Designing a nanobody against a DUF2695 protein

The surface this nanobody covers runs from an acidic helix, across a pair of short strands and the loop between them, to a second helix and the tail of the chain. It belongs to a DUF2695 domain-containing protein from a Candidatus Wolfebacteria bacterium. Nothing here has been made or assayed: every structure and binding effect is computed.

The target: MDIMTTENERWDEFIENLEGEKGCNFTGEEANIKWSCNSDKSRPLTRKILEEMGNIDIEKTMKYFDEHGGYCDCEILFNVDR

The starting nanobody: QVKLEESGGGSVQTGGSLRLTCAASGRTFRSYIMGWFRQAPGKEREFVSGILRFGRVLGYADSVKGRFTISRDNAKNTVDLQMNSLKPEDTAIYYCAAISYFPSTNLAENVDYWGQGTQVTVSS

A model of the two together, with the target as the first chain:
């Protein structure tokens, strides 16, 4: 099983899911952007996406995110996907 | 750095169409939300439309909804704005913008790079 790092060939697939309806659901409202984030350190949206993508070592991936500032679902987008 | 250059502006009559293209050069185009803003004489710059890195449209200003379509091509590093059924009220300088997701919910406050702008003039 692979680790989902920024170098993974499926990284763009992961990030697309995380910013979309399955994840933080970034949407626009006039000149504003909004998203769902509850600062949950379990990263439940990320976990579910990684499970659905398959063949990913989720626990090692979560450790990678911990090491790169991805402490909640939205911080993965803000801090890890630089 | 990212450098943004708009093209496709010009003069058209009411009901006409124009297609604006924003070409990006420099670092990572695909890492940004891309947007179009416009500024009419004597008014503040306003949001027109935005598009996420992978093509999900953030939305359109109510005044252009149903008439304008935003799209992006990450392989060519371009973002386009197809403008149909143009009205005199659409007359403005149109700006391409490269927008970070963070820290503000206001998209204009997160713009890292602006284009120089292209003039669109819609006559009666």
């Amino acid at each position: 099983m692979d680790i989902m790092t920024t170098e993974n060939e499926r990284w763009d697939e992961f990030i697309e899911n995380l910013e979309g309806e399955k994840g933080c659901n970034f949407t626009g409202e006039e000149a504003n952007i909004k998203w769902s984030c509850n600062s949950d350190k379990s990263r439940p949206l990320t976990r579910k996406i990684l499970e659905e993508m398959g063949n990913i070592d989720i626990e090692k991936t979560m450790k990678y995110f911990d090491e790169h500032g991805g402490y909640c679902d939205c911080e993965i987008l803000f801090n890890v996907d630089r | 750095q990212v450098k943004l250059e708009e093209s496709g502006g010009g003069s058209v009559q009411t009901g006409g169409s124009l297609r604006l293209t924003c070409a990006a050069s420099g670092r990572t185009f695909r890492s940004y939300i891309m947007g179009w803003f416009r500024q009419a004489p004597g008014k503040e710059r306003e949001f027109v439309s935005g598009i996420l890195r992978f093509g999900r449209v953030l939305g359109y200003a109510d005044s252009v909804k149903g008439r304008f379509t935003i799209s992006r091509d990450n392989a060519k590093n371009t973002v386009d704005l197809q403008m149909n059924s143009l009205k005199p009220e659409d007359t403005a300088i149109y700006y391409c913008a490269a927008i970070s997701y963070f820290p503000s919910t206001n998209l204009a406050e997160n713009v890292d790079y602006w284009g120089q702008g292209t003039q669109v003039t819609v006559s009666s």

Numbering is sequential along each chain, with no antibody scheme. Of the binder's three recognition loops, CDR1 reaches the target's D12, CDR2 lies along the acidic helix and first strand, and CDR3 spans the target's E19, F78 and second strand. Each trial is compared with the baseline, the best design so far.

Trial 1. The edits are L to K at position 52 in CDR2 and L to W at position 107 in CDR3. L52 rests against the target's E19 and F26, while L107 lies along its A31, N32 and I33, with a backbone hydrogen bond to A31. Predicted binding is sharply reduced, and the binder has no reliable placement. Burying a charge beside F26 could be costly, as could fitting in tryptophan, but the two effects cannot be separated.

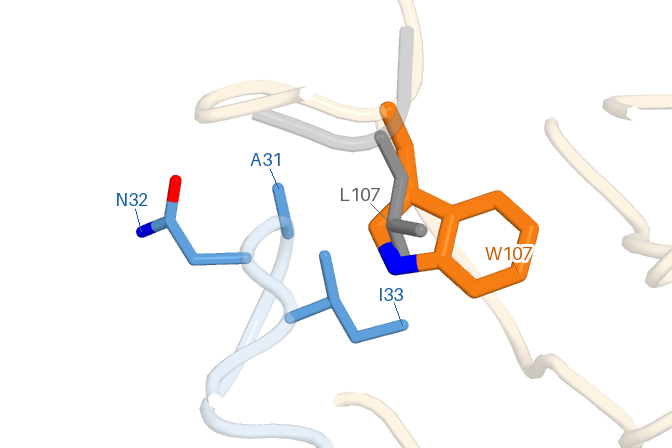
L to W at position 107, overlaid on the earlier pose near target A31, N32 and I33, with the old side chain gray, the new one orange and target residues blue. In every panel, a dashed line is a polar contact in that particular model; only those that persist from model to model count as bonds in the text.

Trial 2. Two CDR3 neighbors change: N to R at position 106 and L to R at position 107. N106 only brushes the target's A31 and N32, beside the leucine's closer contacts. The pair is predicted to be strongly deleterious, leaving the docking uncertain. Arginine might seem a match for an acidic target, but it may be a poor substitute for leucine against alanine and isoleucine.

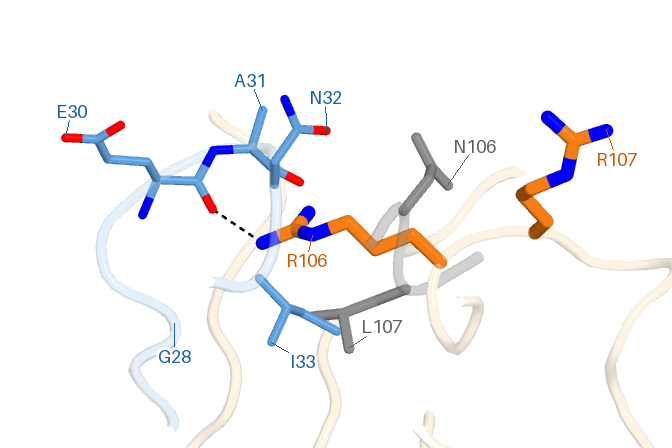
N to R at position 106 and L to R at position 107, near target G28, E30, A31, N32 and I33.

Trial 3. This trial combines L to R at position 58 with L to F at position 107. L58, in CDR2, sits against the target's T27, G28 and I33 and bonds to G28 backbone to backbone, so both leucines touch target I33. The result is a large predicted loss, with no dependable complex. A charge in this largely nonpolar spot is one plausible cause, though phenylalanine may contribute.

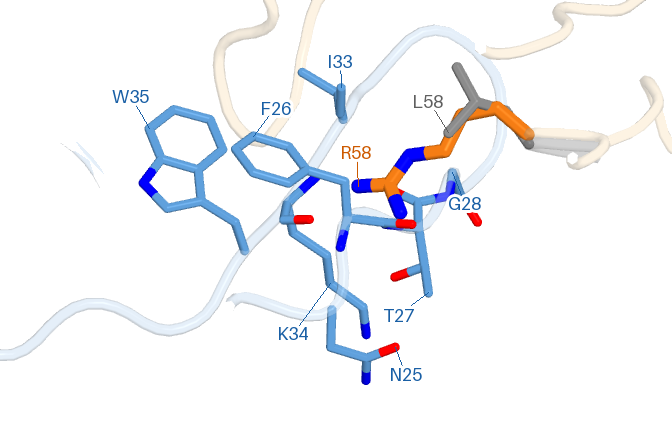
L to R at position 58, overlaid on the earlier pose near target F26, T27, G28 and I33.

Trial 4. Next come S to R at position 31 in CDR1 and L to R at position 107. S31 grazes the target's last residue, R82, while L107 lines the second strand. These edits are expected to hurt badly, and the binding geometry is unresolved. Arginine at 107 is shared with trial 2, which makes it a suspect, but R31 could also repel target R82.

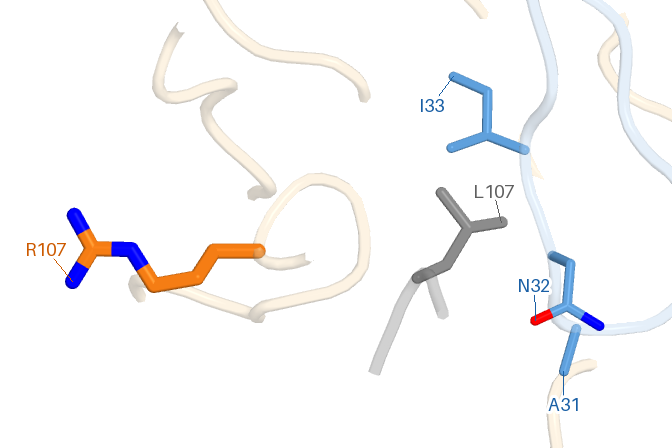
L to R at position 107, overlaid on the earlier pose beside target A31, N32 and I33.

Trial 5. The only edit is Y to G at position 101 in CDR3. The tyrosine hydrogen-bonds to the target's E19 and nestles against E19, F26 and F78. Its removal is predicted to weaken binding. Glycine hardly reaches F78, and binder L107 loses target N32. The binder's R53 gains contact with target E19 and a hydrogen bond to the L77 backbone, and its L58 meets F26, but these apparently do not make up for the missing ring.

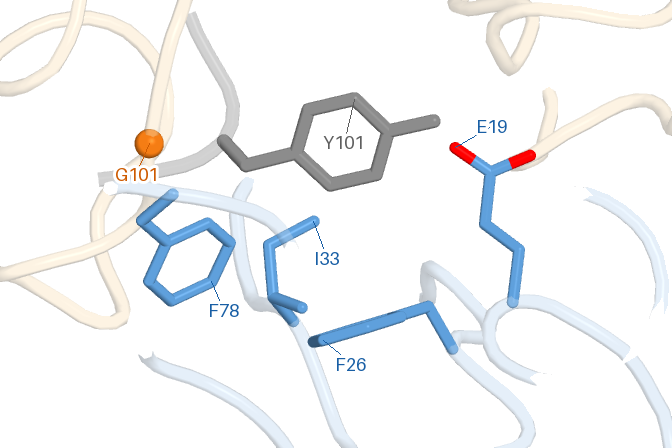
Y to G at position 101, with target E19, F26, I33 and F78.

Trial 6. Both leucines touching target I33 become aromatic: L to F at position 58 and L to Y at position 107. Predicted binding is greatly reduced, with no trustworthy pose to inspect. Two larger rings so close together may crowd the strands. The starting design remains the baseline.

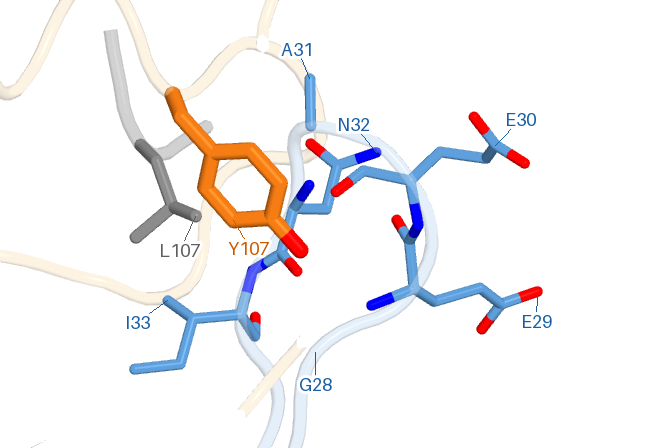
L to Y at position 107, overlaid on the earlier pose along target G28 through I33.

Trial 7. Here S to T at position 31 joins Y to G at position 101. The serine skims target R82, and the tyrosine contacts E19, F26 and F78. The combination is predicted to be beneficial and becomes the baseline. T31 settles against the target's D81 and R82, while G101 again only skims F78. Binder R53 adds hydrogen bonds with target E19 and the L77 backbone. Since glycine alone was a predicted loss, threonine makes the difference in this setting, perhaps because its extra methyl group fits against the tail.

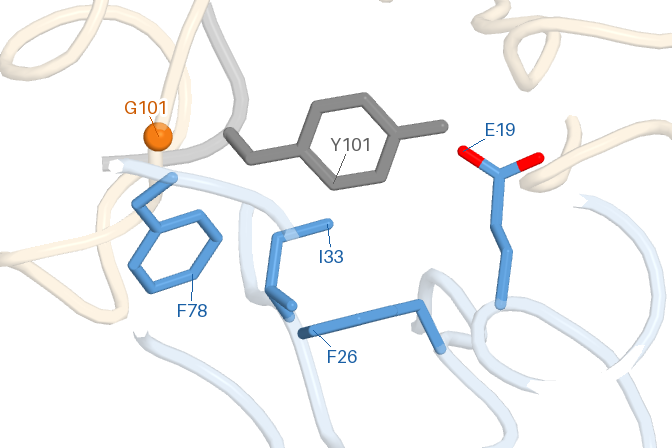
Y to G at position 101, shown beside target E19, F26, I33 and F78.

Trial 8. The edits are L to F at position 58 and T to S at position 105 in CDR3. In this baseline, L58 touches the target's F26, T27, G28 and I33, and T105 lightly meets A31 and N32. Together they are expected to hurt. F58 keeps the backbone bond to G28 but loses F26, while S105 makes the same faint contacts as threonine. Leucine may fit the strands better, although serine could share the blame.

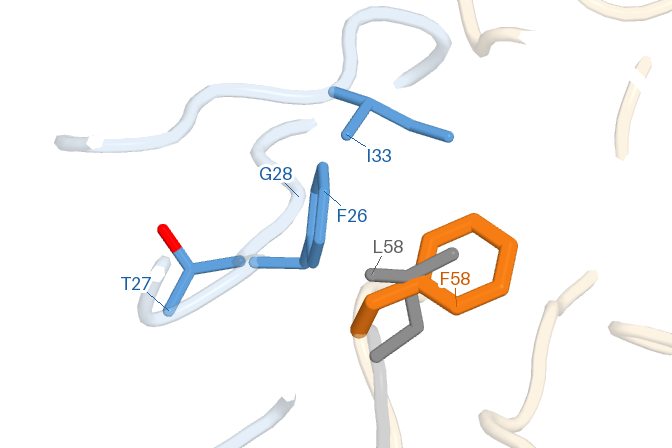
L to F at position 58, with target F26, T27, G28 and I33.

Trial 9. Now L to F at position 107 is tried alone, at a point where the leucine's only firm contact is target I33. This is a predicted loss. The ring spreads over the target's G28, A31, N32 and I33, and the backbone bonds to A31. However, binder L58 loses target I33, and framework residue D62 loses contact with target E30. In this loop, the larger side chain may gain its contacts at its neighbors' expense.

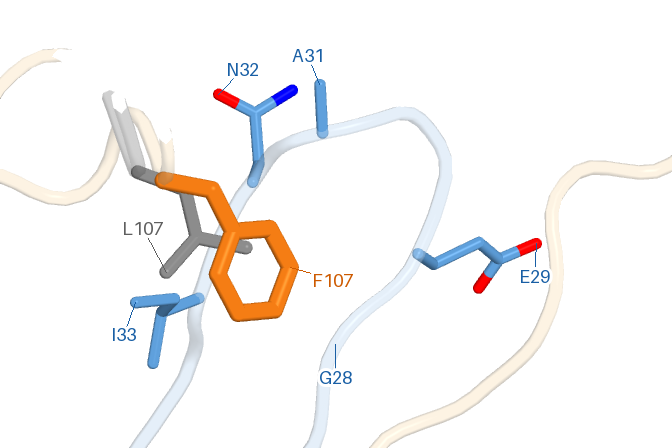
L to F at position 107, among target G28, E29, A31, N32 and I33.

Trial 10. The edit is T to A at position 28 in CDR1, where threonine makes only glancing contact with target R82. It is predicted to be neutral, and the baseline stays. Alanine has no consistent contact with the target, suggesting that this peripheral side chain contributes little.

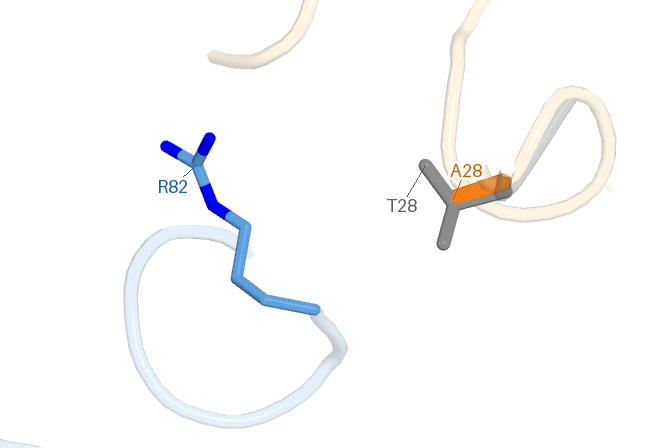
T to A at position 28, near target R82.

Trial 11. Also in CDR1 is R to Y at position 30. The arginine leans on the target's D12 and forms salt bridges with D12 and D81. The edit is predicted to weaken binding severely, and no convincing pose emerges. Tyrosine has no positive charge to offer the aspartates, so it probably removes an anchor linking the target's acidic helix and tail.

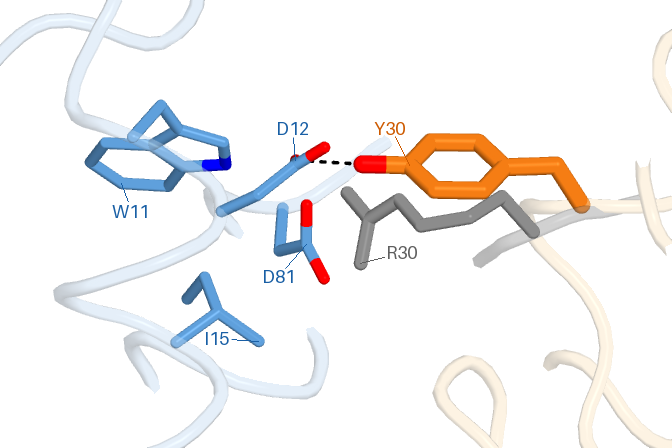
R to Y at position 30, with target W11, D12, I15 and D81.

Trial 12. This trial pairs P to Y at position 103 in CDR3 with L to F at position 107. The proline has no lasting target contact, and the leucine touches target I33. Predicted binding is improved, and both edits enter the baseline. F107 covers the target's G28 and E30 through I33, with a backbone bond to A31, while binder L58 again loses I33. Comparison with trial 9 points to Y103 as the deciding addition, yet it makes no steady contact either. The contacts do not explain the gain, though replacing proline may let the loop adjust.

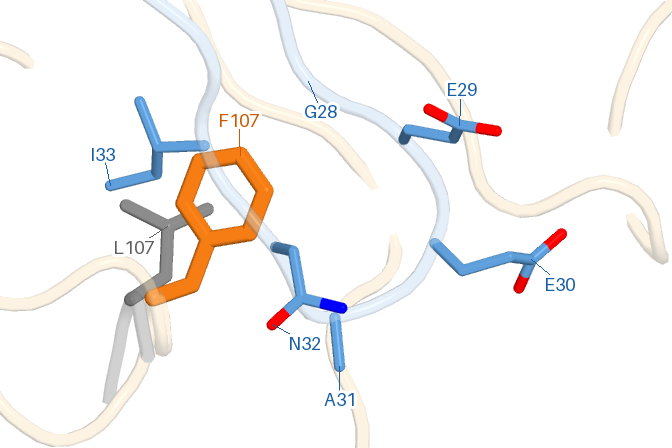
L to F at position 107, beside target G28 through I33.

Trial 13. The edit is I to Y at position 33 of the binder, a CDR1 residue that just reaches target F78. It is predicted to strengthen binding and is carried forward. Y33 rests against F78 and hydrogen-bonds to target E19, plausibly taking over part of the role Y101 once had. Binder T31 trades packing against target R82 for hydrogen bonds to it, and binder R53 shifts from E19 toward I15.

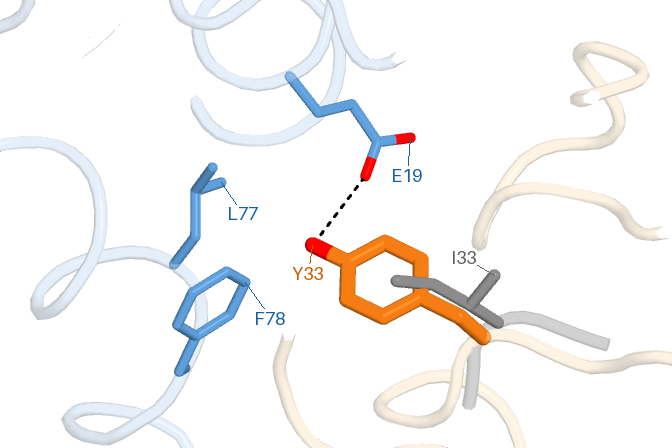
I to Y at binder position 33, with target E19, L77 and F78.

Trial 14. Next is F to I at position 107, where the ring lies over the target's G28, A31, N32 and I33. Predicted binding is essentially unchanged, so phenylalanine stays. Isoleucine keeps the backbone bond to A31 and the contacts from A31 to I33, while binder L58 picks up G28. A branched hydrophobic side chain seems sufficient here.

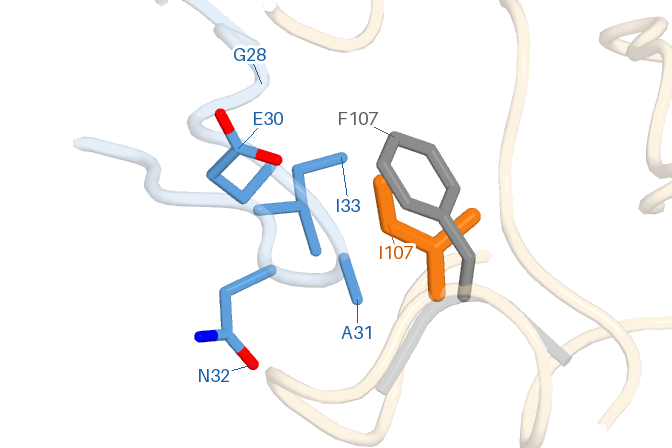
F to I at position 107, with target G28, E30, A31, N32 and I33.

Trial 15. The edits are Y to E at position 103 and N to D at position 106. In the current baseline Y103 lies against target F78, and N106 brushes A31 and N32. The pair is predicted to be deleterious. E103 loses F78 and only grazes target W35, while D106 remains peripheral. Binder T31 also loses its hydrogen bonds to target R82. Both the lost ring and the added negative charge near an acidic target could matter.

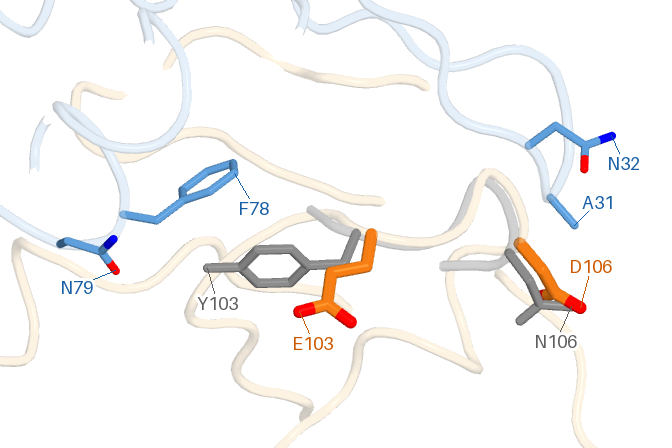
Y to E at position 103 and N to D at position 106, near target A31, N32, F78 and N79.

Trial 16. The same sites receive Y to L at position 103 and N to L at position 106, replacing the ring beside target F78 and the amide near A31 and N32. This is expected to hurt greatly, and the binder no longer docks with any certainty. Neither leucine adds charge, so the cause may be loop shape or the missing ring, but neither edit is isolated.

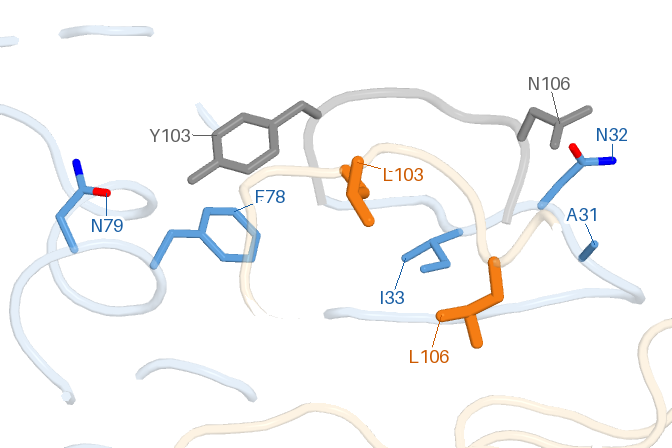
Y to L at position 103 and N to L at position 106, near target A31, N32, I33, F78 and N79.

The best design overall comes from trial 13. Its edits leave T31, Y33, G101, Y103 and F107 in the binder, giving a confidently modelled interface and a large predicted gain over the start.

The final sequence: QVKLEESGGGSVQTGGSLRLTCAASGRTFRTYYMGWFRQAPGKEREFVSGILRFGRVLGYADSVKGRFTISRDNAKNTVDLQMNSLKPEDTAIYYCAAISGFYSTNFAENVDYWGQGTQVTVSS

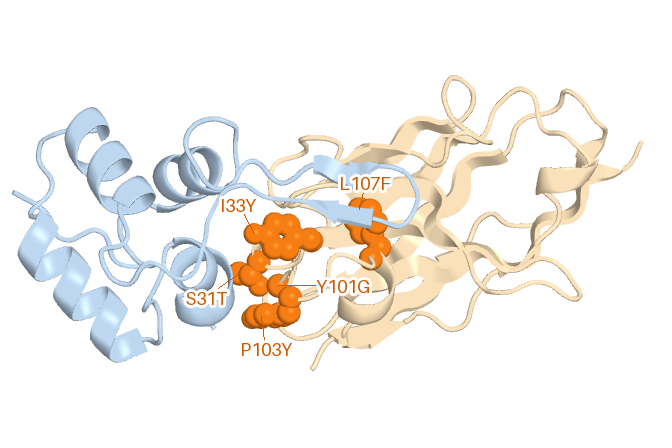
The final complex, with the target pale blue, the binder pale orange and side chains that differ from the start as orange spheres.

What does this target want from a binder? At its acidic residues, the predictions favor positive charge: binder R30 bridges target D12 and D81, supported by R53 at D81. They favor threonine at binder position 31 against the tail, and tyrosine at binder position 33 to reach both E19 and F78. The binder's F102 and Y103 also surround F78, and its F54 covers the acidic helix, though F102 and F54 were never varied.

Around the target's F26 and strands, the predictions favor hydrophobic side chains, with leucine retained at binder positions 52 and 58, and phenylalanine or isoleucine at 107 when Y103 is present. Backbone bonds from binder positions 58, 105 and 107 to target G28, I33 and A31 complete this edge.

The predictions argue against losing R30 and, less directly because the edits came in pairs, against charge at binder positions 52, 58 or 107 and against replacing Y103 and N106 together. They also caution against judging an edit in one setting only: G101 and F107 are each a predicted loss alone, yet each is part of a predicted gain with a partner.